The binder covers a largely nonpolar surface on a DinB-like domain-containing protein from Paenibacillus mucilaginosus, made up of a helix face, short strands and proline-containing loops, with a histidine-rich patch alongside. It is an 87-residue minibinder with two helices and an acidic tail. All structures and binding effects described here are computed, and none has been measured.

Target sequence: MTTLREARQALWESVEGLSGDQLEQRVGESWSVLGNIEHLYAMELFVAEALRGVLQAPAGEAAAPKDLGSLLDRSVKYNAPPFGHPSGKIGSLEEAKQRLEESLVQLETVFSSVPESQEGSGYSMPHPVYGILSAAQWEELLALHILRHSAQIEELRSELAS

Starting binder sequence: KKKKLKKMLKLLEEFLEWFLRTMKRFLKSFLKKSDDDDDDDDDDDDDDDDDDLKKLLRALIFMAKLFIKWLYMVLEVYSDDDDDDLL

Modelled complex:
Amino acid sequence: MTTLREARQALWESVEGLSGDQLEQRVGESWSVLGNIEHLYAMELFVAEALRGVLQAPAGEAAAPKDLGSLLDRSVKYNAPPFGHPSGKIGSLEEAKQRLEESLVQLETVFSSVPESQEGSGYSMPHPVYGILSAAQWEELLALHILRHSAQIEELRSELAS
Amino acid sequence: KKKKLKKMLKLLEEFLEWFLRTMKRFLKSFLKKSDDDDDDDDDDDDDDDDDDLKKLLRALIFMAKLFIKWLYMVLEVYSDDDDDDLL
Repeated sequence: MTTLREARQALWESVEGLSGDQLEQRVGESWSVLGNIEHLYAMELFVAEALRGVLQAPAGEAAAPKDLGSLLDRSVKYNAPPFGHPSGKIGSLEEAKQRLEESLVQLETVFSSVPESQEGSGYSMPHPVYGILSAAQWEELLALHILRHSAQIEELRSELAS
Repeated sequence: KKKKLKKMLKLLEEFLEWFLRTMKRFLKSFLKKSDDDDDDDDDDDDDDDDDDLKKLLRALIFMAKLFIKWLYMVLEVYSDDDDDDLL
């Protein structure tokens, strides 16, 4: 299982060598590189905040197993919610790294507070595609989400080179 | 189009059931704290009860706001506009 830190490493490799102009450039209707990263940041903040609230209630029933790896299949397409849309709030790669470090700290804090016992699997919340996911499944999904957007960035990078 | 609607309604049913069960557990947790207070013979004033009620209401409001965000996520996932780059 890819960790959130390993997924970030893949993300930073996907943007290596791009100029400031290329980081902001759009191709067609696609988000820019920085737009993709701003989206990742917004969704990570949402998950951290949501899980913090859910953890205040007692654990419920364990979440069912899911095939989360299907998120890497980019032939299946989804629209982001309005609160996940980039709006130009990240203007540089240095700012992008700072923002994703902030959200990583919040995620690691909330995930470390989940009991490692069987009880921990009863802390869950819904995902619009996969249904009810446990905290551990959310952690795995967030790493896959970064990898999905890293592939999206590599495609954009290929378009910028042509 | 009927397949997308059925999937959306099933997902919404699952979200609603999860929300209600979570809220019930949340309320039961608060009621258990109230029952534990009965073991103490202290003549506590009403201010403690007001603070507990405010904490409960704030938690309920937070969960309601979260549920609204989940509804927006479902709406976008099942919209007819299929722009992949937005997710």

Replaced residues belong to the binder, and the partners they touch belong to the target. Each variant is built on, and compared with, the best design so far.

## Position 18

Trp18, in the first helix, lies against target Val54, Ser124, Met125, Pro126 and Ile132, hydrogen bonding to the Ser124 backbone. What does Trp18 to Tyr do?

Prediction: Computed binding is about the same, and Trp stays. Tyr loses Val54 but keeps the other contacts, so a smaller aromatic ring seems sufficient.

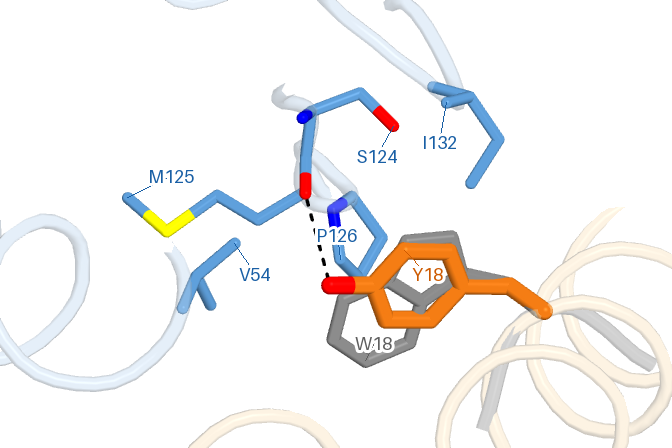
Trp18 to Tyr near Val54, Ser124 and Pro126, with the old side chain gray, the new one orange and target residues blue. Throughout, dashed lines are the polar contacts of just the one model drawn; the description keeps to bonds found in a majority of the models.

## Position 66

Leu66, in the second helix, touches target Phe46 and Ala50. How does Leu66 to Ile fare?

Prediction: The replacement is predicted to be neutral and is not kept. Ile reaches both partners, probably because it matches Leu in size and hydrophobicity.

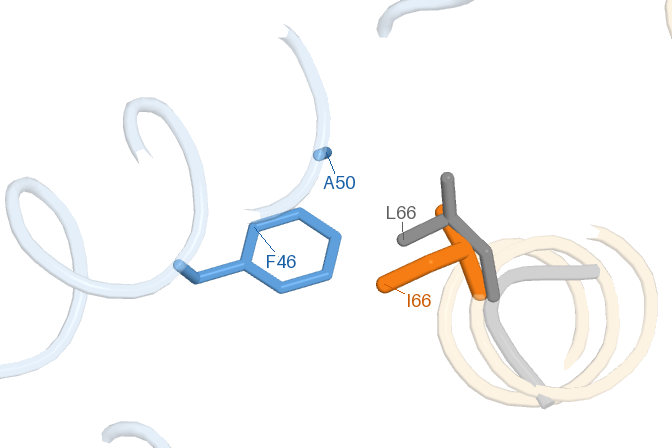
Leu66 to Ile beside target Phe46 and Ala50.

## Positions 14, 25 and 26

Glu14 touches target Ile132, and Phe26 meets Gln56 and Ala57. Arg25 lies along Pro58 through Gly60, bonding to the Pro58 backbone. What follows from Glu14 to His, Arg25 to Tyr and Phe26 to Ile?

Prediction: This is a far poorer predicted binder and is discarded. It cannot be placed reliably on the target. Disrupting the first helix's hold on the Pro58 loop is a possible cause, but no single replacement can be blamed.

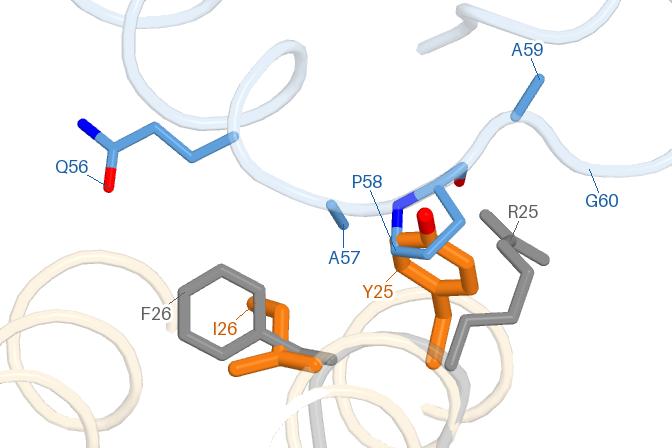
Arg25 to Tyr and Phe26 to Ile, overlaid on the earlier pose beside target Gln56 through Gly60.

## Positions 78, 84 and 87

Binder Tyr78 grazes target Pro128. Asp84 brushes target Lys77, Tyr78 and Gln152, while Leu87 skims Ala80 and the histidine patch (His39, His145, His149). What about Tyr78 to Leu, Asp84 to Met and Leu87 to Ile?

Prediction: Computed binding holds level, and none is adopted. Leu78 has no lasting partner, and Met84 and Ile87 make only faint contacts, so apparently little is lost or gained.

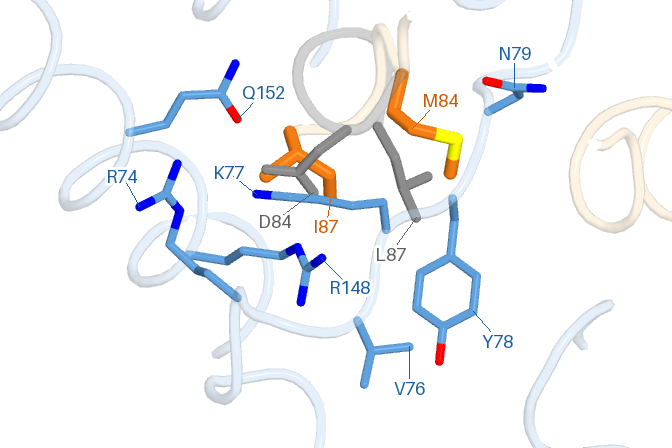
Leu87 to Ile and Asp84 to Met near target Lys77, Tyr78 and Arg148, with the old binder overlaid.

## Positions 74, 81 and 85

Val74 touches target Pro128, the Asp81 backbone bonds to Asn79, and Asp85 bonds to Gln152. How do Val74 to Thr, Asp81 to Asn and Asp85 to His fare?

Prediction: The set is predicted to be neutral and is left behind. His85 adds packing on target Trp31 and backbone bonds to Tyr78 and Ala80, while polar Thr74 scarcely reaches Pro128. These changes may cancel.

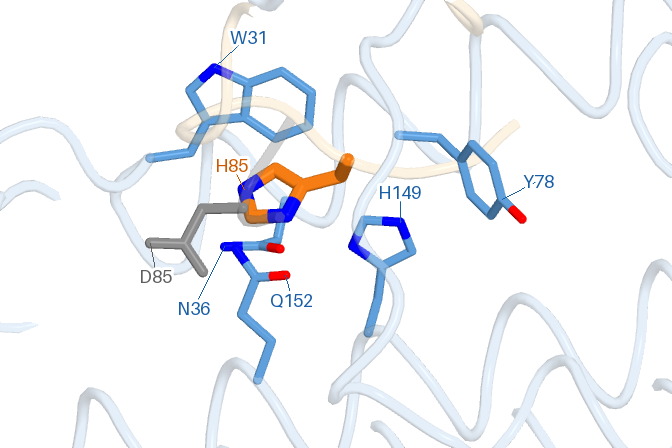
Asp85 to His near target Trp31, Tyr78 and Gln152, with the old binder overlaid.

## Position 77

Val77, near the end of the second helix, contacts target Tyr78, Pro128 and Val129. What does Val77 to Ala do?

Prediction: Computed binding goes up, and Ala77 is carried forward. It touches only target Tyr78, so added contacts do not explain the gain. A smaller side chain may let the helix end settle more comfortably.

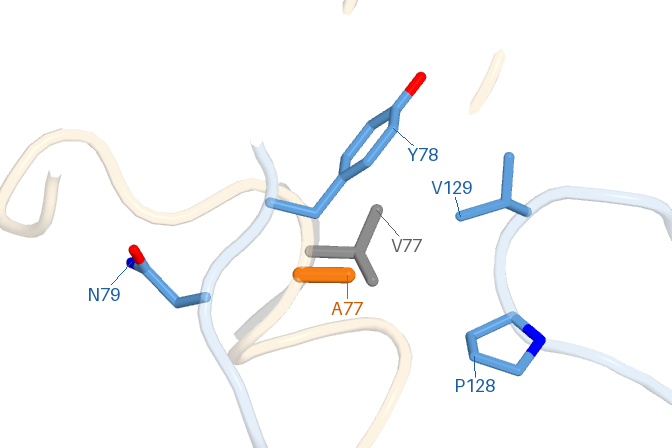
Val77 to Ala among target Tyr78, Pro128 and Val129.

## Position 84

Asp84 now rests against target Trp31 and hydrogen bonds to it. What is the effect of Asp84 to Asn?

Prediction: Computed binding hardly moves, so Asp stays. Asn84 makes only glancing contacts, but binder Leu86 takes over Trp31, suggesting that the tail can rearrange to compensate.

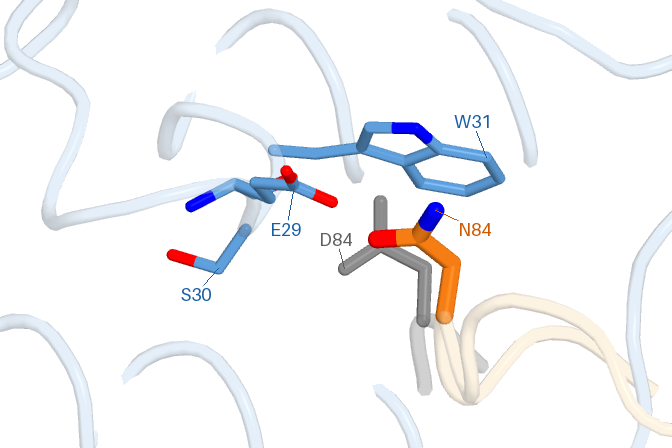
Asp84 to Asn near target Glu29, Ser30 and Trp31.

## Positions 79, 86 and 87

Ser79 bonds to target Asn79. Leu86 lies along target Tyr78 through Ala80, Leu87 touches Met43, His127 and Pro128, and both leucine backbones bond to the histidine patch. What comes of Ser79 to Lys, Leu86 to Asp and Leu87 to Phe?

Prediction: The variant is a comparable predicted binder and is not kept. Lys79 only grazes Asn79, and the last two residues lose their stable partners. The contacts do not explain why this costs so little.

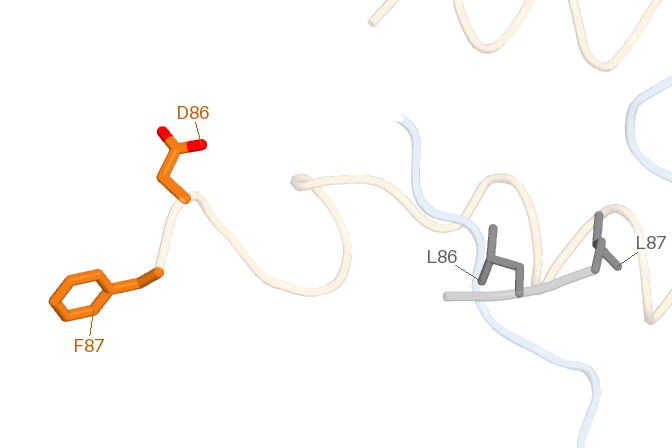
Leu86 to Asp and Leu87 to Phe, with the old binder overlaid and no target residue near enough to draw.

## Positions 80, 83 and 86

Asp80 has no regular partner, Asp83 brushes target Glu29 and Asn79, and Leu86 meets the target's Tyr78 loop and histidines. What do Asp80 to Ile, Asp83 to Asn and Leu86 to Ser do?

Prediction: Together they are predicted to be neutral, and none is retained. Ser86 bonds to the backbone of target Tyr78 and Ala80, perhaps offsetting the lost leucine contacts.

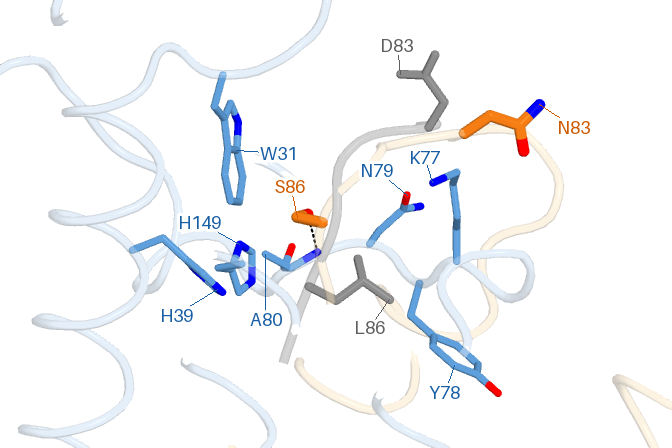
Leu86 to Ser and Asp83 to Asn near target Tyr78, Asn79 and Ala80.

## Positions 69, 85 and 86

Lys69 lies against target Phe46 and Phe83, and Asp85 forms salt bridges with Arg74 and Arg148. Leu86 still meets the target's Tyr78 loop and histidines. How do Lys69 to Ile, Asp85 to Asn and Leu86 to Asp fare?

Prediction: The result is a better predicted binder, and all three are kept. Ile69 touches Phe46, Asn85 meets Trp31, and Asp86 takes over the Arg148 salt bridge. An uncharged side chain may suit Phe46, and the acid may be better placed. Neither effect is isolated, and Asp86 also appeared in a neutral variant.

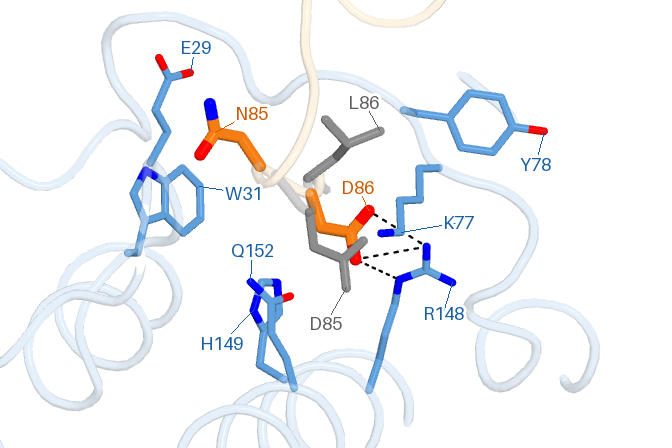
Leu86 to Asp and Asp85 to Asn near target Trp31 and Arg148.

## Positions 25, 69 and 84

Arg25 holds the target's Pro58 loop, Ile69 touches Phe46, and the Asp84 backbone bonds to Gln152. What follows from Arg25 to Leu, Ile69 to Tyr and Asp84 to Glu?

Prediction: Computed binding goes down, and the variant is dropped. Tyr69 keeps Phe46 and Glu84 pairs with target Lys77, but Leu25 cannot supply arginine's hydrogen bond and touches only Pro58. Binder Trp70 also loses its bond to the Pro126 backbone. These losses may outweigh the new salt bridge.

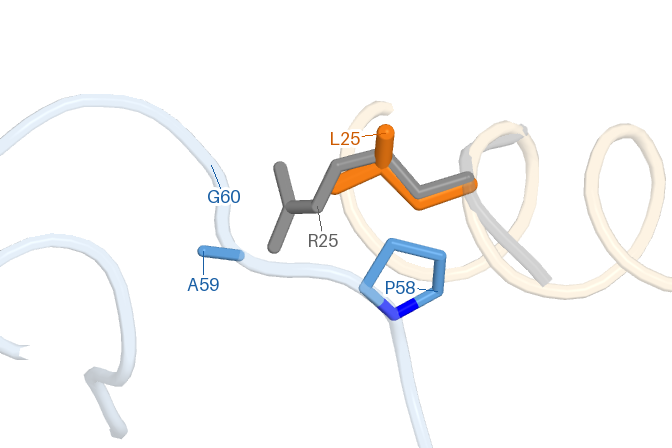
Arg25 to Leu beside target Pro58, Ala59 and Gly60.

## Positions 69, 79 and 87

Ile69 touches target Phe46, and Ser79 now just brushes Asn79. Leu87 contacts target Tyr78, Ala80 and Pro128, its backbone bonding to Tyr78 and His145. What about Ile69 to Arg, Ser79 to Phe and Leu87 to Ile?

Prediction: The combination is predicted to be deleterious and is set aside. Arg69 still touches Phe46, Phe79 finds no stable partner, and Ile87 keeps its backbone bonds but packs only against Pro128. Returning a charge beside Phe46 or loosening the tail's packing could contribute.

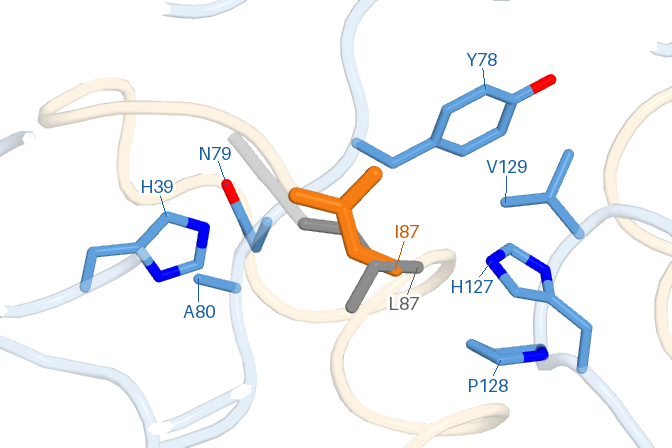
Leu87 to Ile near target Tyr78, Ala80 and Pro128.

## Positions 1, 59 and 74

Lys1 and Ala59 have no lasting target contacts, while Val74 rests on Pro128. What do Lys1 to Ser, Ala59 to Gln and Val74 to Ile do?

Prediction: They are predicted to be beneficial together and are carried forward. Ser1 remains free, Gln59 reaches target Gln56 with a hydrogen bond, and Ile74 stays on Pro128. The new bond or a fuller nonpolar fit against the proline may account for the gain.

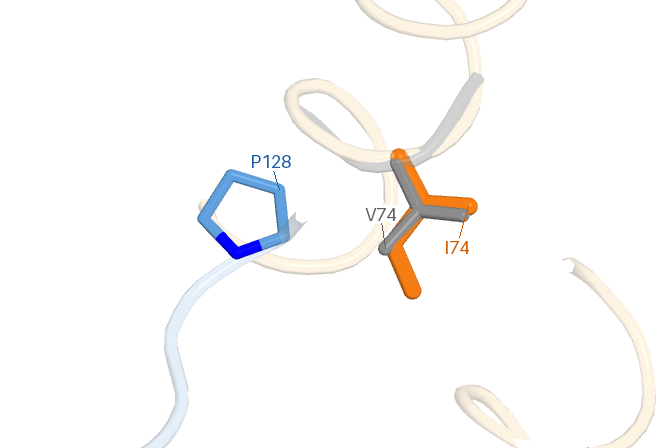
Val74 to Ile beside target Pro128.

## Position 63

Met63, in the second helix, touches target Val54. How does Met63 to Phe fare?

Prediction: It gives a poorer predicted binder, so Met stays. Phe still touches Val54, while distant binder Asp86 loses a bond to the target Tyr78 backbone. The local contacts offer no clear cause, though a rigid ring may fit less easily than flexible methionine.

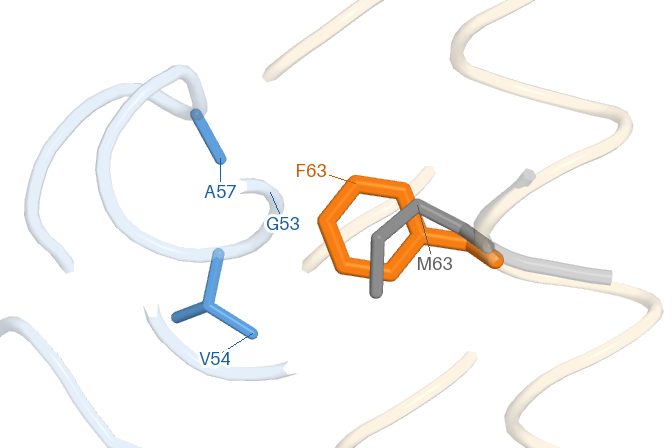
Met63 to Phe near target Gly53, Val54 and Ala57.

## Positions 63, 78 and 83

Met63 touches target Val54, binder Tyr78 now rests on target Tyr78, and Asp83 skims Lys77 and Asn79. What happens with Met63 to Phe, Tyr78 to Ile and Asp83 to Gln?

Prediction: Computed binding goes down, and none is adopted. Phe63 adds a Gly53 contact, but Ile78 loses its partner and binder Gln59 loses its bond to Gln56. Given its effect alone, Phe63 probably contributes to the decline.

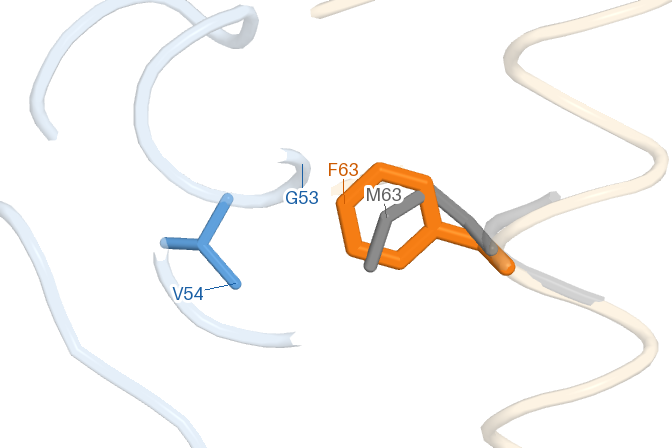
Met63 to Phe beside target Gly53 and Val54.

## Position 87

Leu87 lies against target Tyr78 and Ala80, its backbone bonding to His39, Tyr78 and His145. What does Leu87 to Phe do alone?

Prediction: Computed binding is essentially unchanged, and Leu stays. The ring adds target His127 and Pro128, but the His39 bond and binder Asp86's bond to Tyr78 disappear, possibly an even trade.

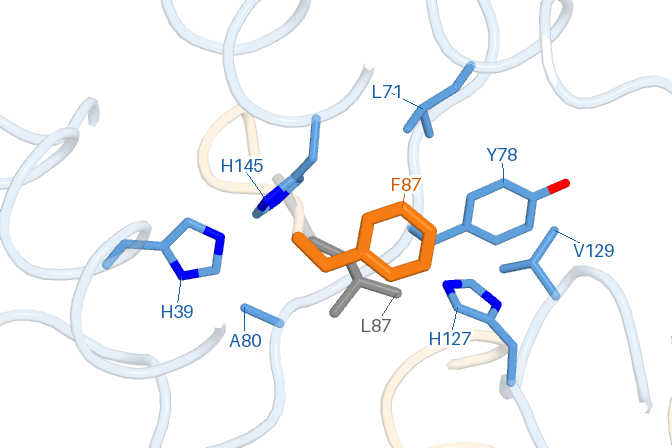
Leu87 to Phe among target Tyr78, Ala80, His127 and His145.

## What the target favors

The best design overall combines Lys1 to Ser, Ala59 to Gln, Lys69 to Ile, Val74 to Ile, Val77 to Ala, Asp85 to Asn and Leu86 to Asp. It is a far better predicted binder than the start, with a confidently modelled interface.

Final sequence: SKKKLKKMLKLLEEFLEWFLRTMKRFLKSFLKKSDDDDDDDDDDDDDDDDDDLKKLLRQLIFMAKLFIIWLYMILEAYSDDDDDNDL

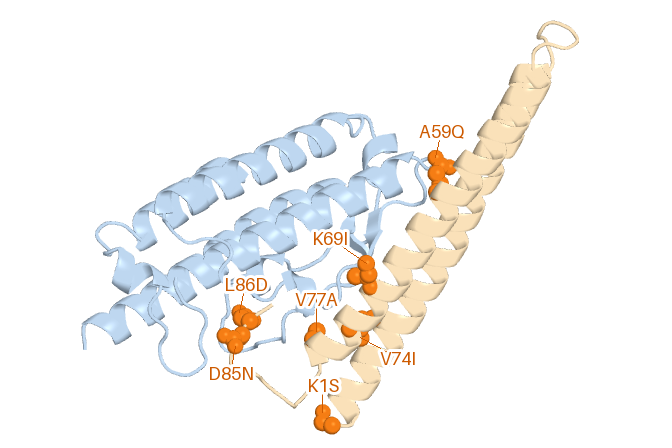
The final complex, with the target pale blue, the binder pale orange and the replaced side chains as orange spheres.

The predictions favor a hydrophobic core. Binder Phe15, Trp18 and Trp70 cover the target around Pro126, while binder Phe62, Met63, Leu66, Ile69 and Met73 line the target helix from Phe46 to Val54. Tyr is tolerated at binder position 18, as is Ile at 66. At one edge, binder Arg25, Phe26 and Gln59 hold target Gln56 through Gly60.

Small Ala at binder position 77 is the only gain shown in isolation. Nonpolar Ile at 69 and 74, hydrogen-bonding Gln59 and Asn85, and acidic Asp86 facing target Arg148 are favored as parts of combinations. The tail accepts many replacements, and extra contacts there need not raise computed binding.

The predictions argue against Phe at binder position 63. Less certainly, because these changes came in groups, they also argue against giving up Arg25 or Phe26, or putting a charged or aromatic side chain at 69.